# Substitutions in a minibinder against a bacterial ABC transporter ATPase

The target is an ABC transporter ATPase, or possibly one domain of it, from a Flammeovirgaceae bacterium. Its binding site spans helices, strands and loops, and combines a hydrophobic patch bordered by basic residues with a more polar region.

Target sequence: MNYLLDQMPDEARLWVYQSERQFTGDELEVIKEKIEFFLFSWAAHGTSLKPAYRIVHNQVIVLAVDEVRHWASGCSIDDSVNFIRSLEKELGLSLLDRGQLGFLINDRLVIKPLKFIKAAIESGQIKSDDILLNNAVADVGSFKNSWEQRVDNSWLKRYLA

Starting minibinder, 89 residues: RDEDDRDEELLMLLIELDYYLGQMRYFARRFRRASSPERSRYARRQFRYYAREFFRIVRDNPDIFGDHSEELYEMIREFRRLRRLIRSQ

The predicted pose of the binder on its target:
Amino acid sequence: MNYLLDQMPDEARLWVYQSERQFTGDELEVIKEKIEFFLFSWAAHGTSLKPAYRIVHNQVIVLAVDEVRHWASGCSIDDSVNFIRSLEKELGLSLLDRGQLGFLINDRLVIKPLKFIKAAIESGQIKSDDILLNNAVADVGSFKNSWEQRVDNSWLKRYLA
Amino acid sequence: RDEDDRDEELLMLLIELDYYLGQMRYFARRFRRASSPERSRYARRQFRYYAREFFRIVRDNPDIFGDHSEELYEMIREFRRLRRLIRSQ
Repeated sequence: MNYLLDQMPDEARLWVYQSERQFTGDELEVIKEKIEFFLFSWAAHGTSLKPAYRIVHNQVIVLAVDEVRHWASGCSIDDSVNFIRSLEKELGLSLLDRGQLGFLINDRLVIKPLKFIKAAIESGQIKSDDILLNNAVADVGSFKNSWEQRVDNSWLKRYLA
Repeated sequence: RDEDDRDEELLMLLIELDYYLGQMRYFARRFRRASSPERSRYARRQFRYYAREFFRIVRDNPDIFGDHSEELYEMIREFRRLRRLIRSQ
């Protein structure tokens, strides 16, 4: 049982799922157990899949799979989304909402709905050197190099003075 | 108030475009590293699917993207870079 993201090649497929709020300690235990069961089942049905995961800031689930030998298209986006929907139902929270953005401000993850982003930047609540999380990254290499990006090096720079 | 609604709509569309671009980036890398013609063809097909979705969003929202948009131009520049990677094989 070795699900370490650090051991995954840069080309491994990756998904990022951001929670509206931090997981509690009890929720983290349930989440880890369910993720590992899901990944075990995924690997058992795929002959060449090597999965990994990481929970970041107690609020972001990162899943990855290395499809080196086999391409199981049915094990891709649909499987991970169905799993995440099951977590949403069990925990009563949202992991698939694209109507909000995550920022690292003073090393804390802050979630802002889209309608408040412009005002938050213009008021200085979100600064040019704060970090926007780019949850659109799709492989391990992009996650390592591009997941955290400065606001002034993102398309949100349009709201900076 | 309509300006704030347009800004929110712009952000929603940029997030969706960025998602499709990320998928295109993934499949361009898979194309470059494909170990068989079947995997190469699959990666190219997936790339083209996400490219079609990307440009559908752009075409369907001329009131948001009809004028010059630096964000959109940067994304299209990246798309062109990625497209070159899948054309050479």

The binder's first helix forms most of the interface. Its Leu11, Met12, Leu14 and Ile15 cover the patch around target Leu114 and Trp155, while its later turns face target Arg13 and Asp139. All structures, and all effects on binding, are computed rather than measured. Each variant is made from and compared with the parent, the best design so far.

## Met12Phe and Phe27Glu

In the first helix, Met12 rests on target Leu114 and Phe27 on target Arg13. The variant ranks about level with the parent, which is retained. Phe12 adds target Arg98, whereas Glu27 only grazes Arg13 despite their opposite charges. Binder Arg30 also approaches Arg13, so repulsion may offset any gain.

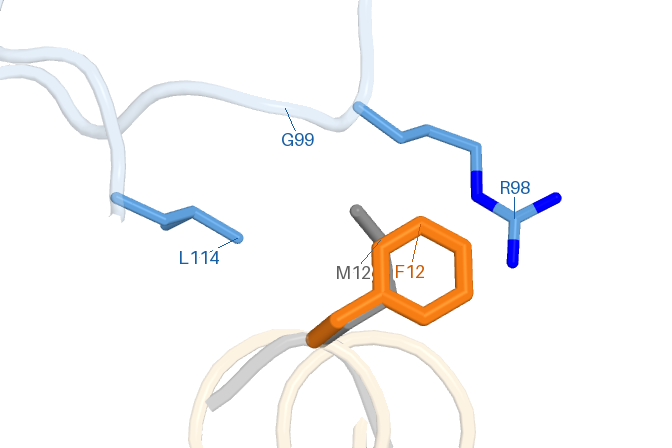
Met12Phe near target Arg98 and Leu114, with the old side chain gray, the new one orange and target residues blue. Throughout, dashed lines are the polar contacts of just the one model drawn; the description keeps to bonds found in a majority of the models.

## Leu11Glu and Phe27Tyr

Binder Leu11 lies against target Leu114, Ile117, Trp155 and Tyr159, and binder Phe27 against Arg13. Predicted binding is essentially unchanged, and neither substitution is kept. Glu11 trades Ile117 and Tyr159 for a salt bridge to target Arg158, while Tyr27 hydrogen-bonds to target Arg13 and Glu67. Polar gains plausibly balance lost packing.

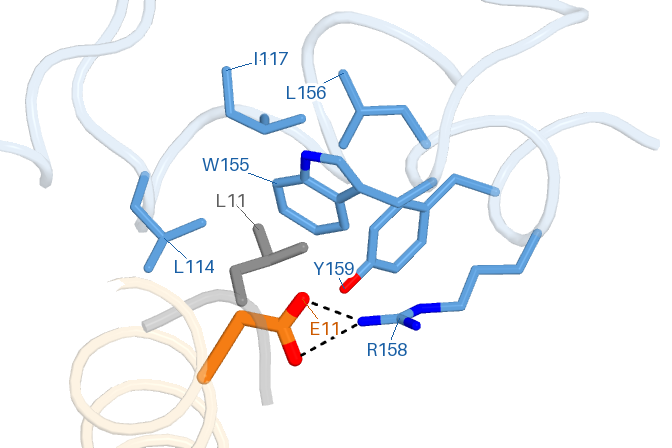
Leu11Glu among target Leu114, Trp155 and Arg158.

## Leu11Trp and Glu74Ser

Tryptophan replaces the same leucine on the hydrophobic patch, and serine replaces Glu74 of the fourth helix, which pairs with target Lys157. The variant scores alongside the parent and is set aside. Trp11 meets target Leu114, Trp155 and Arg158 but not Ile117, and the Lys157 bridge disappears. The extra bulk seems mainly to redistribute contacts.

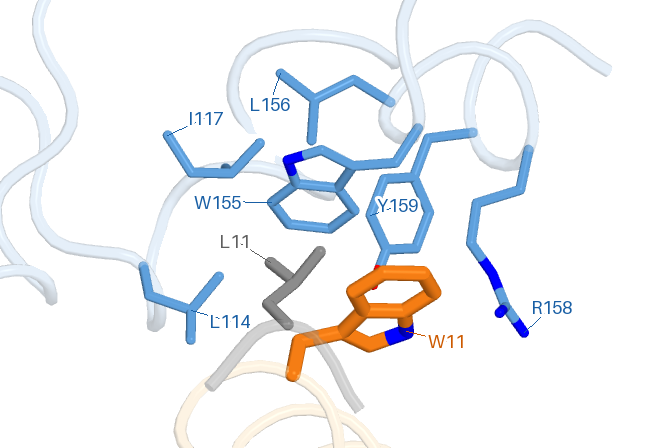
Leu11Trp beside target Leu114, Ile117 and Trp155.

## Glu8Asp and Tyr42Lys

Binder Glu8 touches target Leu114 and Lys115, and Tyr42, in the second helix, touches target Trp71. Together the substitutions are predicted to destabilize the complex, and they are dropped. Asp8 keeps both neighbours, and Lys42 stays on Trp71 while hydrogen-bonding to its backbone. Binder Leu11 loses target Ile117, but the contacts offer no clear explanation.

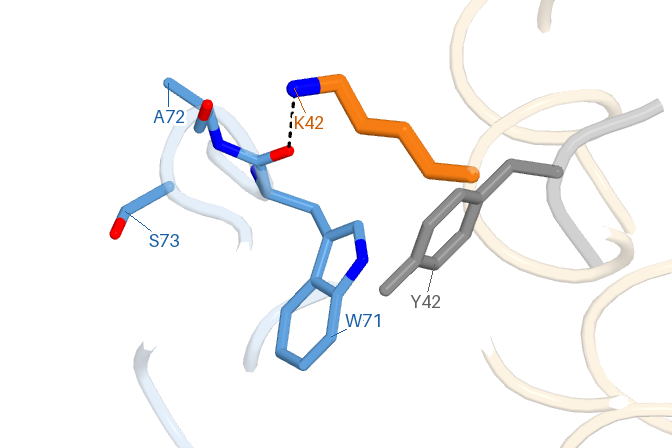
Tyr42Lys next to target Trp71 and Ala72.

## Asp7Gln and Arg29Val

Binder Asp7 and Arg29 form salt bridges with target Lys118 and Asp139, respectively. This variant is expected to be a weaker binder, so the parent stands. Gln7 hydrogen-bonds to target Tyr159, and Val29 makes no lasting contact. Removing a charge pair from each end of the first helix may be responsible, though neither loss is tested alone.

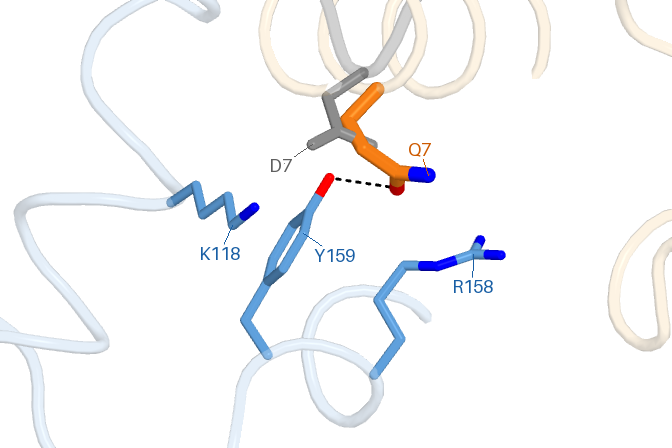
Asp7Gln with target Lys118 and Tyr159.

## Asp18Ile and Leu82Tyr

Asp18, midway along the first helix, touches target Ala136, while Leu82 in the fourth has no regular target partner. The variant ranks better and becomes the parent. Ile18 settles against target Trp155, and binder Arg25 now engages target Asp139 and Ser142. Extending the nonpolar face in place of a carboxylate is a plausible cause, although Tyr82, still out of contact, could contribute indirectly.

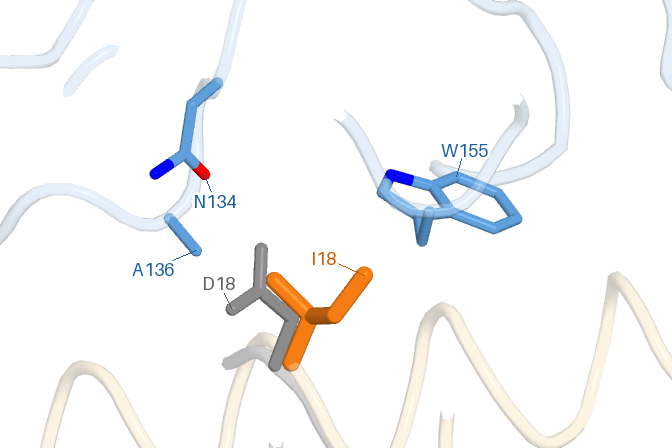
Asp18Ile near target Ala136 and Trp155.

## Arg29Phe and Tyr42Phe

In the new parent, Arg29 pairs with target Asp139, and Tyr42 lies on target Trp71 and Ala72. Two phenylalanines leave the ranking much as it was and are not adopted. Neither ring holds a target contact. Binder Arg25, which also pairs with Asp139, may now make Arg29 dispensable.

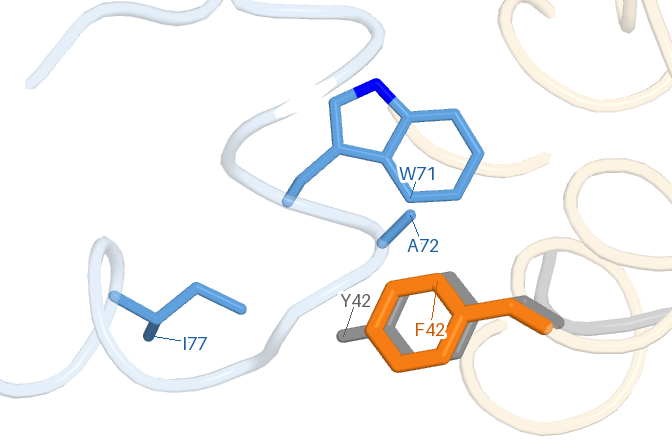
Tyr42Phe with target Trp71, Ala72 and Ile77.

## Glu8Met and Phe27Met

Binder Glu8 now touches only target Lys115, and Phe27 has no persistent partner. The variant scores below the parent and is discarded. Met8 contacts target Leu114 and Lys115, while Met27 remains unengaged. Glutamate's combination of length and charge may suit Lys115, consistent with the earlier aspartate variant, but both comparisons include a second substitution.

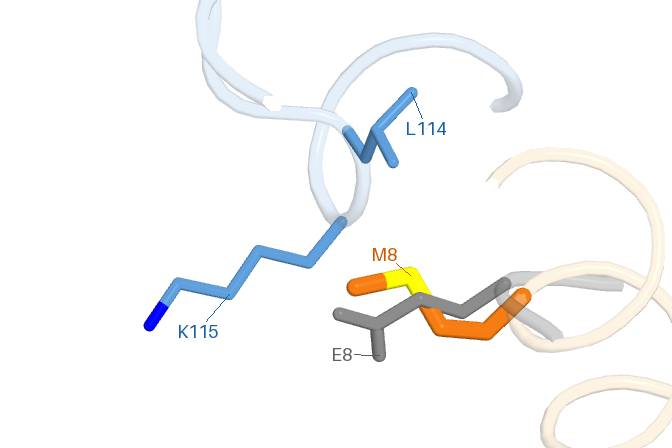
Glu8Met beside target Leu114 and Lys115.

## Leu10Asp and Met12Leu

Binder Leu10 brushes target Arg158, and Met12 sits on target Leu114. The complex is predicted to be about as stable as before, and the parent remains. Asp10 finds no partner, while Leu12 preserves the Leu114 contact, suggesting that various nonpolar side chains can serve there.

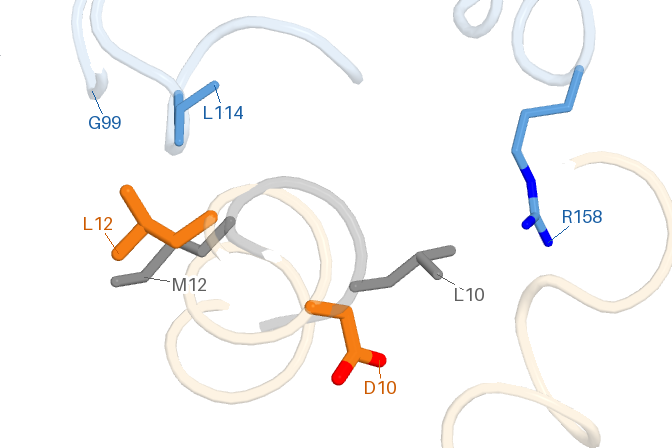
Met12Leu and Leu10Asp near target Leu114 and Arg158.

## Leu11Glu and Arg30Gln

Binder Leu11 still covers the hydrophobic patch, and Arg30 leans on target Trp71. The variant ranks with the parent and does not replace it. Binder Glu11 loses target Ile117 but hydrogen-bonds to Tyr159, and Gln30 bonds to the backbone of the target's own Glu11. The new glutamate still touches target Leu114 and Trp155, perhaps mimicking leucine with its methylene groups.

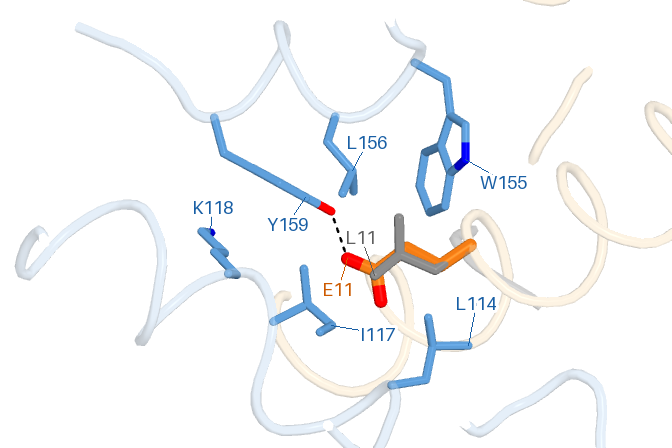
Leu11Glu among target Leu114, Trp155 and Tyr159.

## Gly22Ala and Arg39Ala

Gly22 in the first helix scarcely reaches target Ala136 and Ala138. Arg39 in the second hydrogen-bonds to the backbone of target Val68 and Arg69 and touches Trp71. The double alanine variant is expected to be a stronger binder and is carried forward as the parent. Ala22 rests on Ala136, binder Phe27 gains target Ile77, and Ala39 leaves the interface. The methyl group at position 22 may fill a gap and favor the helix, but its effect cannot be separated from the removal of Arg39.

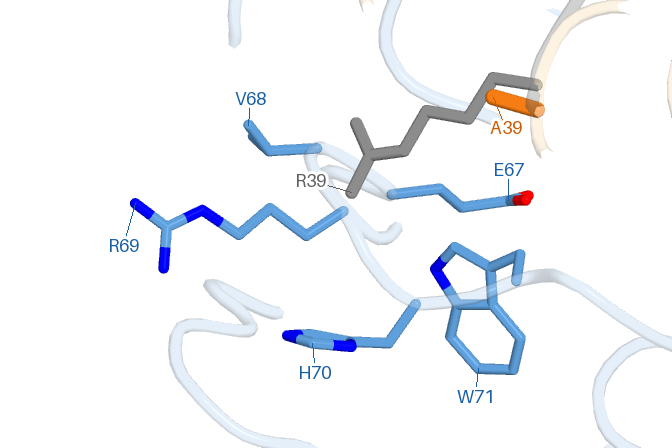
Arg39Ala opposite target Val68, Arg69 and Trp71.

## Tyr26Phe and His68Phe

Binder Tyr26 contacts target Arg13, Ala138 and Asp139, whereas His68, in a binder loop, has no stable contact. The variant scores about the same, leaving the parent in place. Phe26 keeps the same neighbours, so the hydroxyl appears unnecessary. Phe68 reaches target Arg158 as binder Leu10 leaves it, possibly an even exchange.

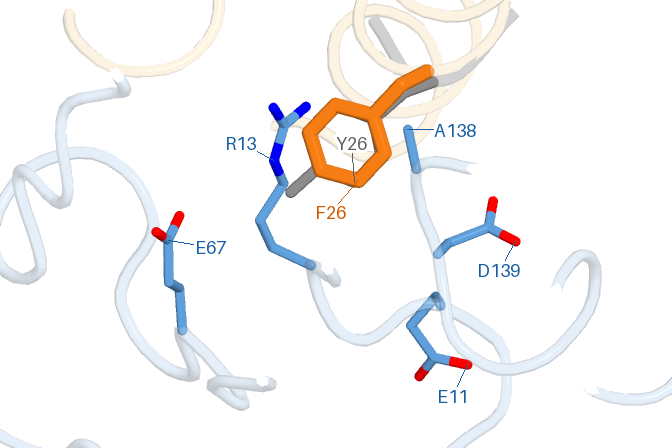
Tyr26Phe with target Arg13, Ala138 and Asp139.

## Ala43Tyr and His68Phe

Neither Ala43, in the binder's second helix, nor His68 consistently touches the target. Enlarging both has little effect on predicted binding, and the parent is kept. Tyr43 only skims target Glu67 and Trp71, and Phe68 again takes over Arg158 from binder Leu10. These rings may be too peripheral to help.

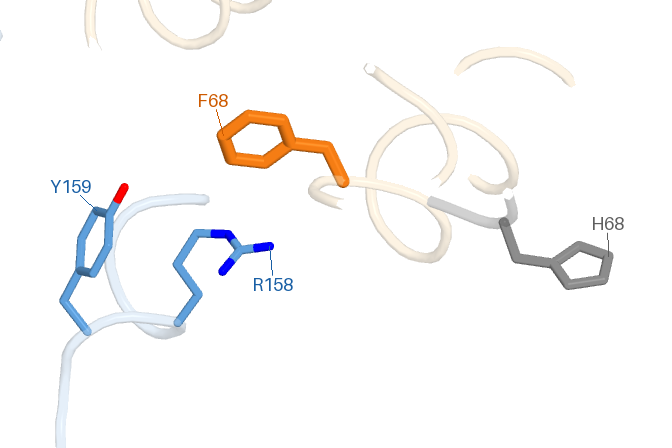
His68Phe near target Arg158 and Tyr159, with the old binder superposed on the new pose.

## Asp7Glu and Glu16Asn

Binder Asp7 pairs with target Lys118, while Glu16 lacks a target partner. The variant ranks neither better nor worse and is not retained. Glu7 touches Lys118 and hydrogen-bonds to target Tyr159, and Asn16 bonds to target Arg98. These bonds may merely compensate for the salt bridges lost at binder positions 7 and 74.

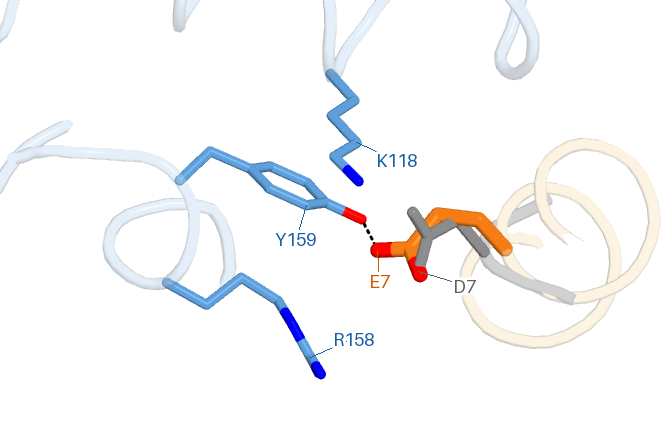
Asp7Glu beside target Lys118 and Tyr159.

## Met12Phe and Ile15Val

Both binder residues touch target Leu114, and Ile15 also reaches target Arg98, Leu101 and Trp155. The variant is expected to bind about as well as the parent, which stays. Phe12 holds Leu114, and the shorter Val15 gives up only Leu101, apparently preserving enough packing.

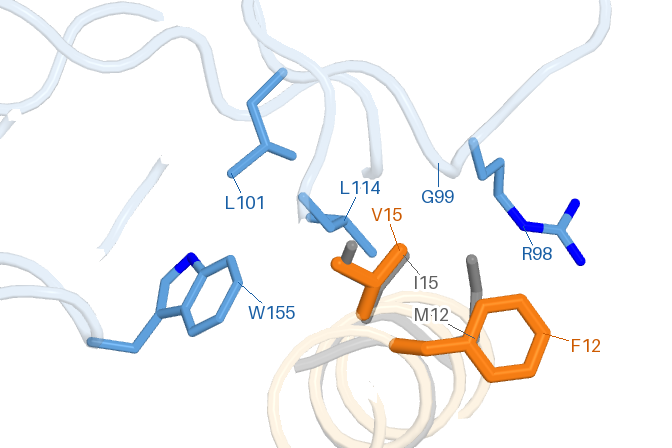
Ile15Val and Met12Phe among target Arg98, Leu101, Leu114 and Trp155.

## The resulting design and the target's preferences

The best design combines Asp18Ile, Gly22Ala, Arg39Ala and Leu82Tyr. It ranks better than the starting design, and its interface is predicted with confidence.

Final sequence: RDEDDRDEELLMLLIELIYYLAQMRYFARRFRRASSPEASRYARRQFRYYAREFFRIVRDNPDIFGDHSEELYEMIREFRRYRRLIRSQ

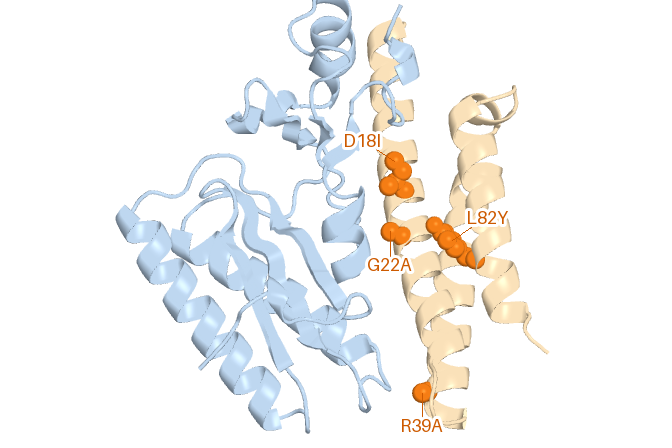
The final complex, with the target pale blue, the binder pale orange and side chains that differ from the start as orange spheres.

The predictions favor a long helix that presents a nonpolar face to target Leu114, Trp155 and Ala136 through binder positions 11, 12, 14, 15, 18 and 22. Isoleucine at 18 and alanine at 22 each accompany an improvement, though always with a second substitution. Position 12 accepts several hydrophobic side chains, 15 accepts valine, 11 tolerates even glutamate, and either tyrosine or phenylalanine serves at 26.

Around this face, the models favor complementary charges: binder Asp7 and Glu8 near target Lys118 and Lys115, and an arginine within reach of target Asp139. Binder Glu71 and Glu74 add bridges to target Arg158 and Lys157, although the latter appears expendable. The predictions caution against replacing binder Glu8 or removing the charges at 7 and 29 together, and they show no benefit from extra aromatic bulk at the periphery.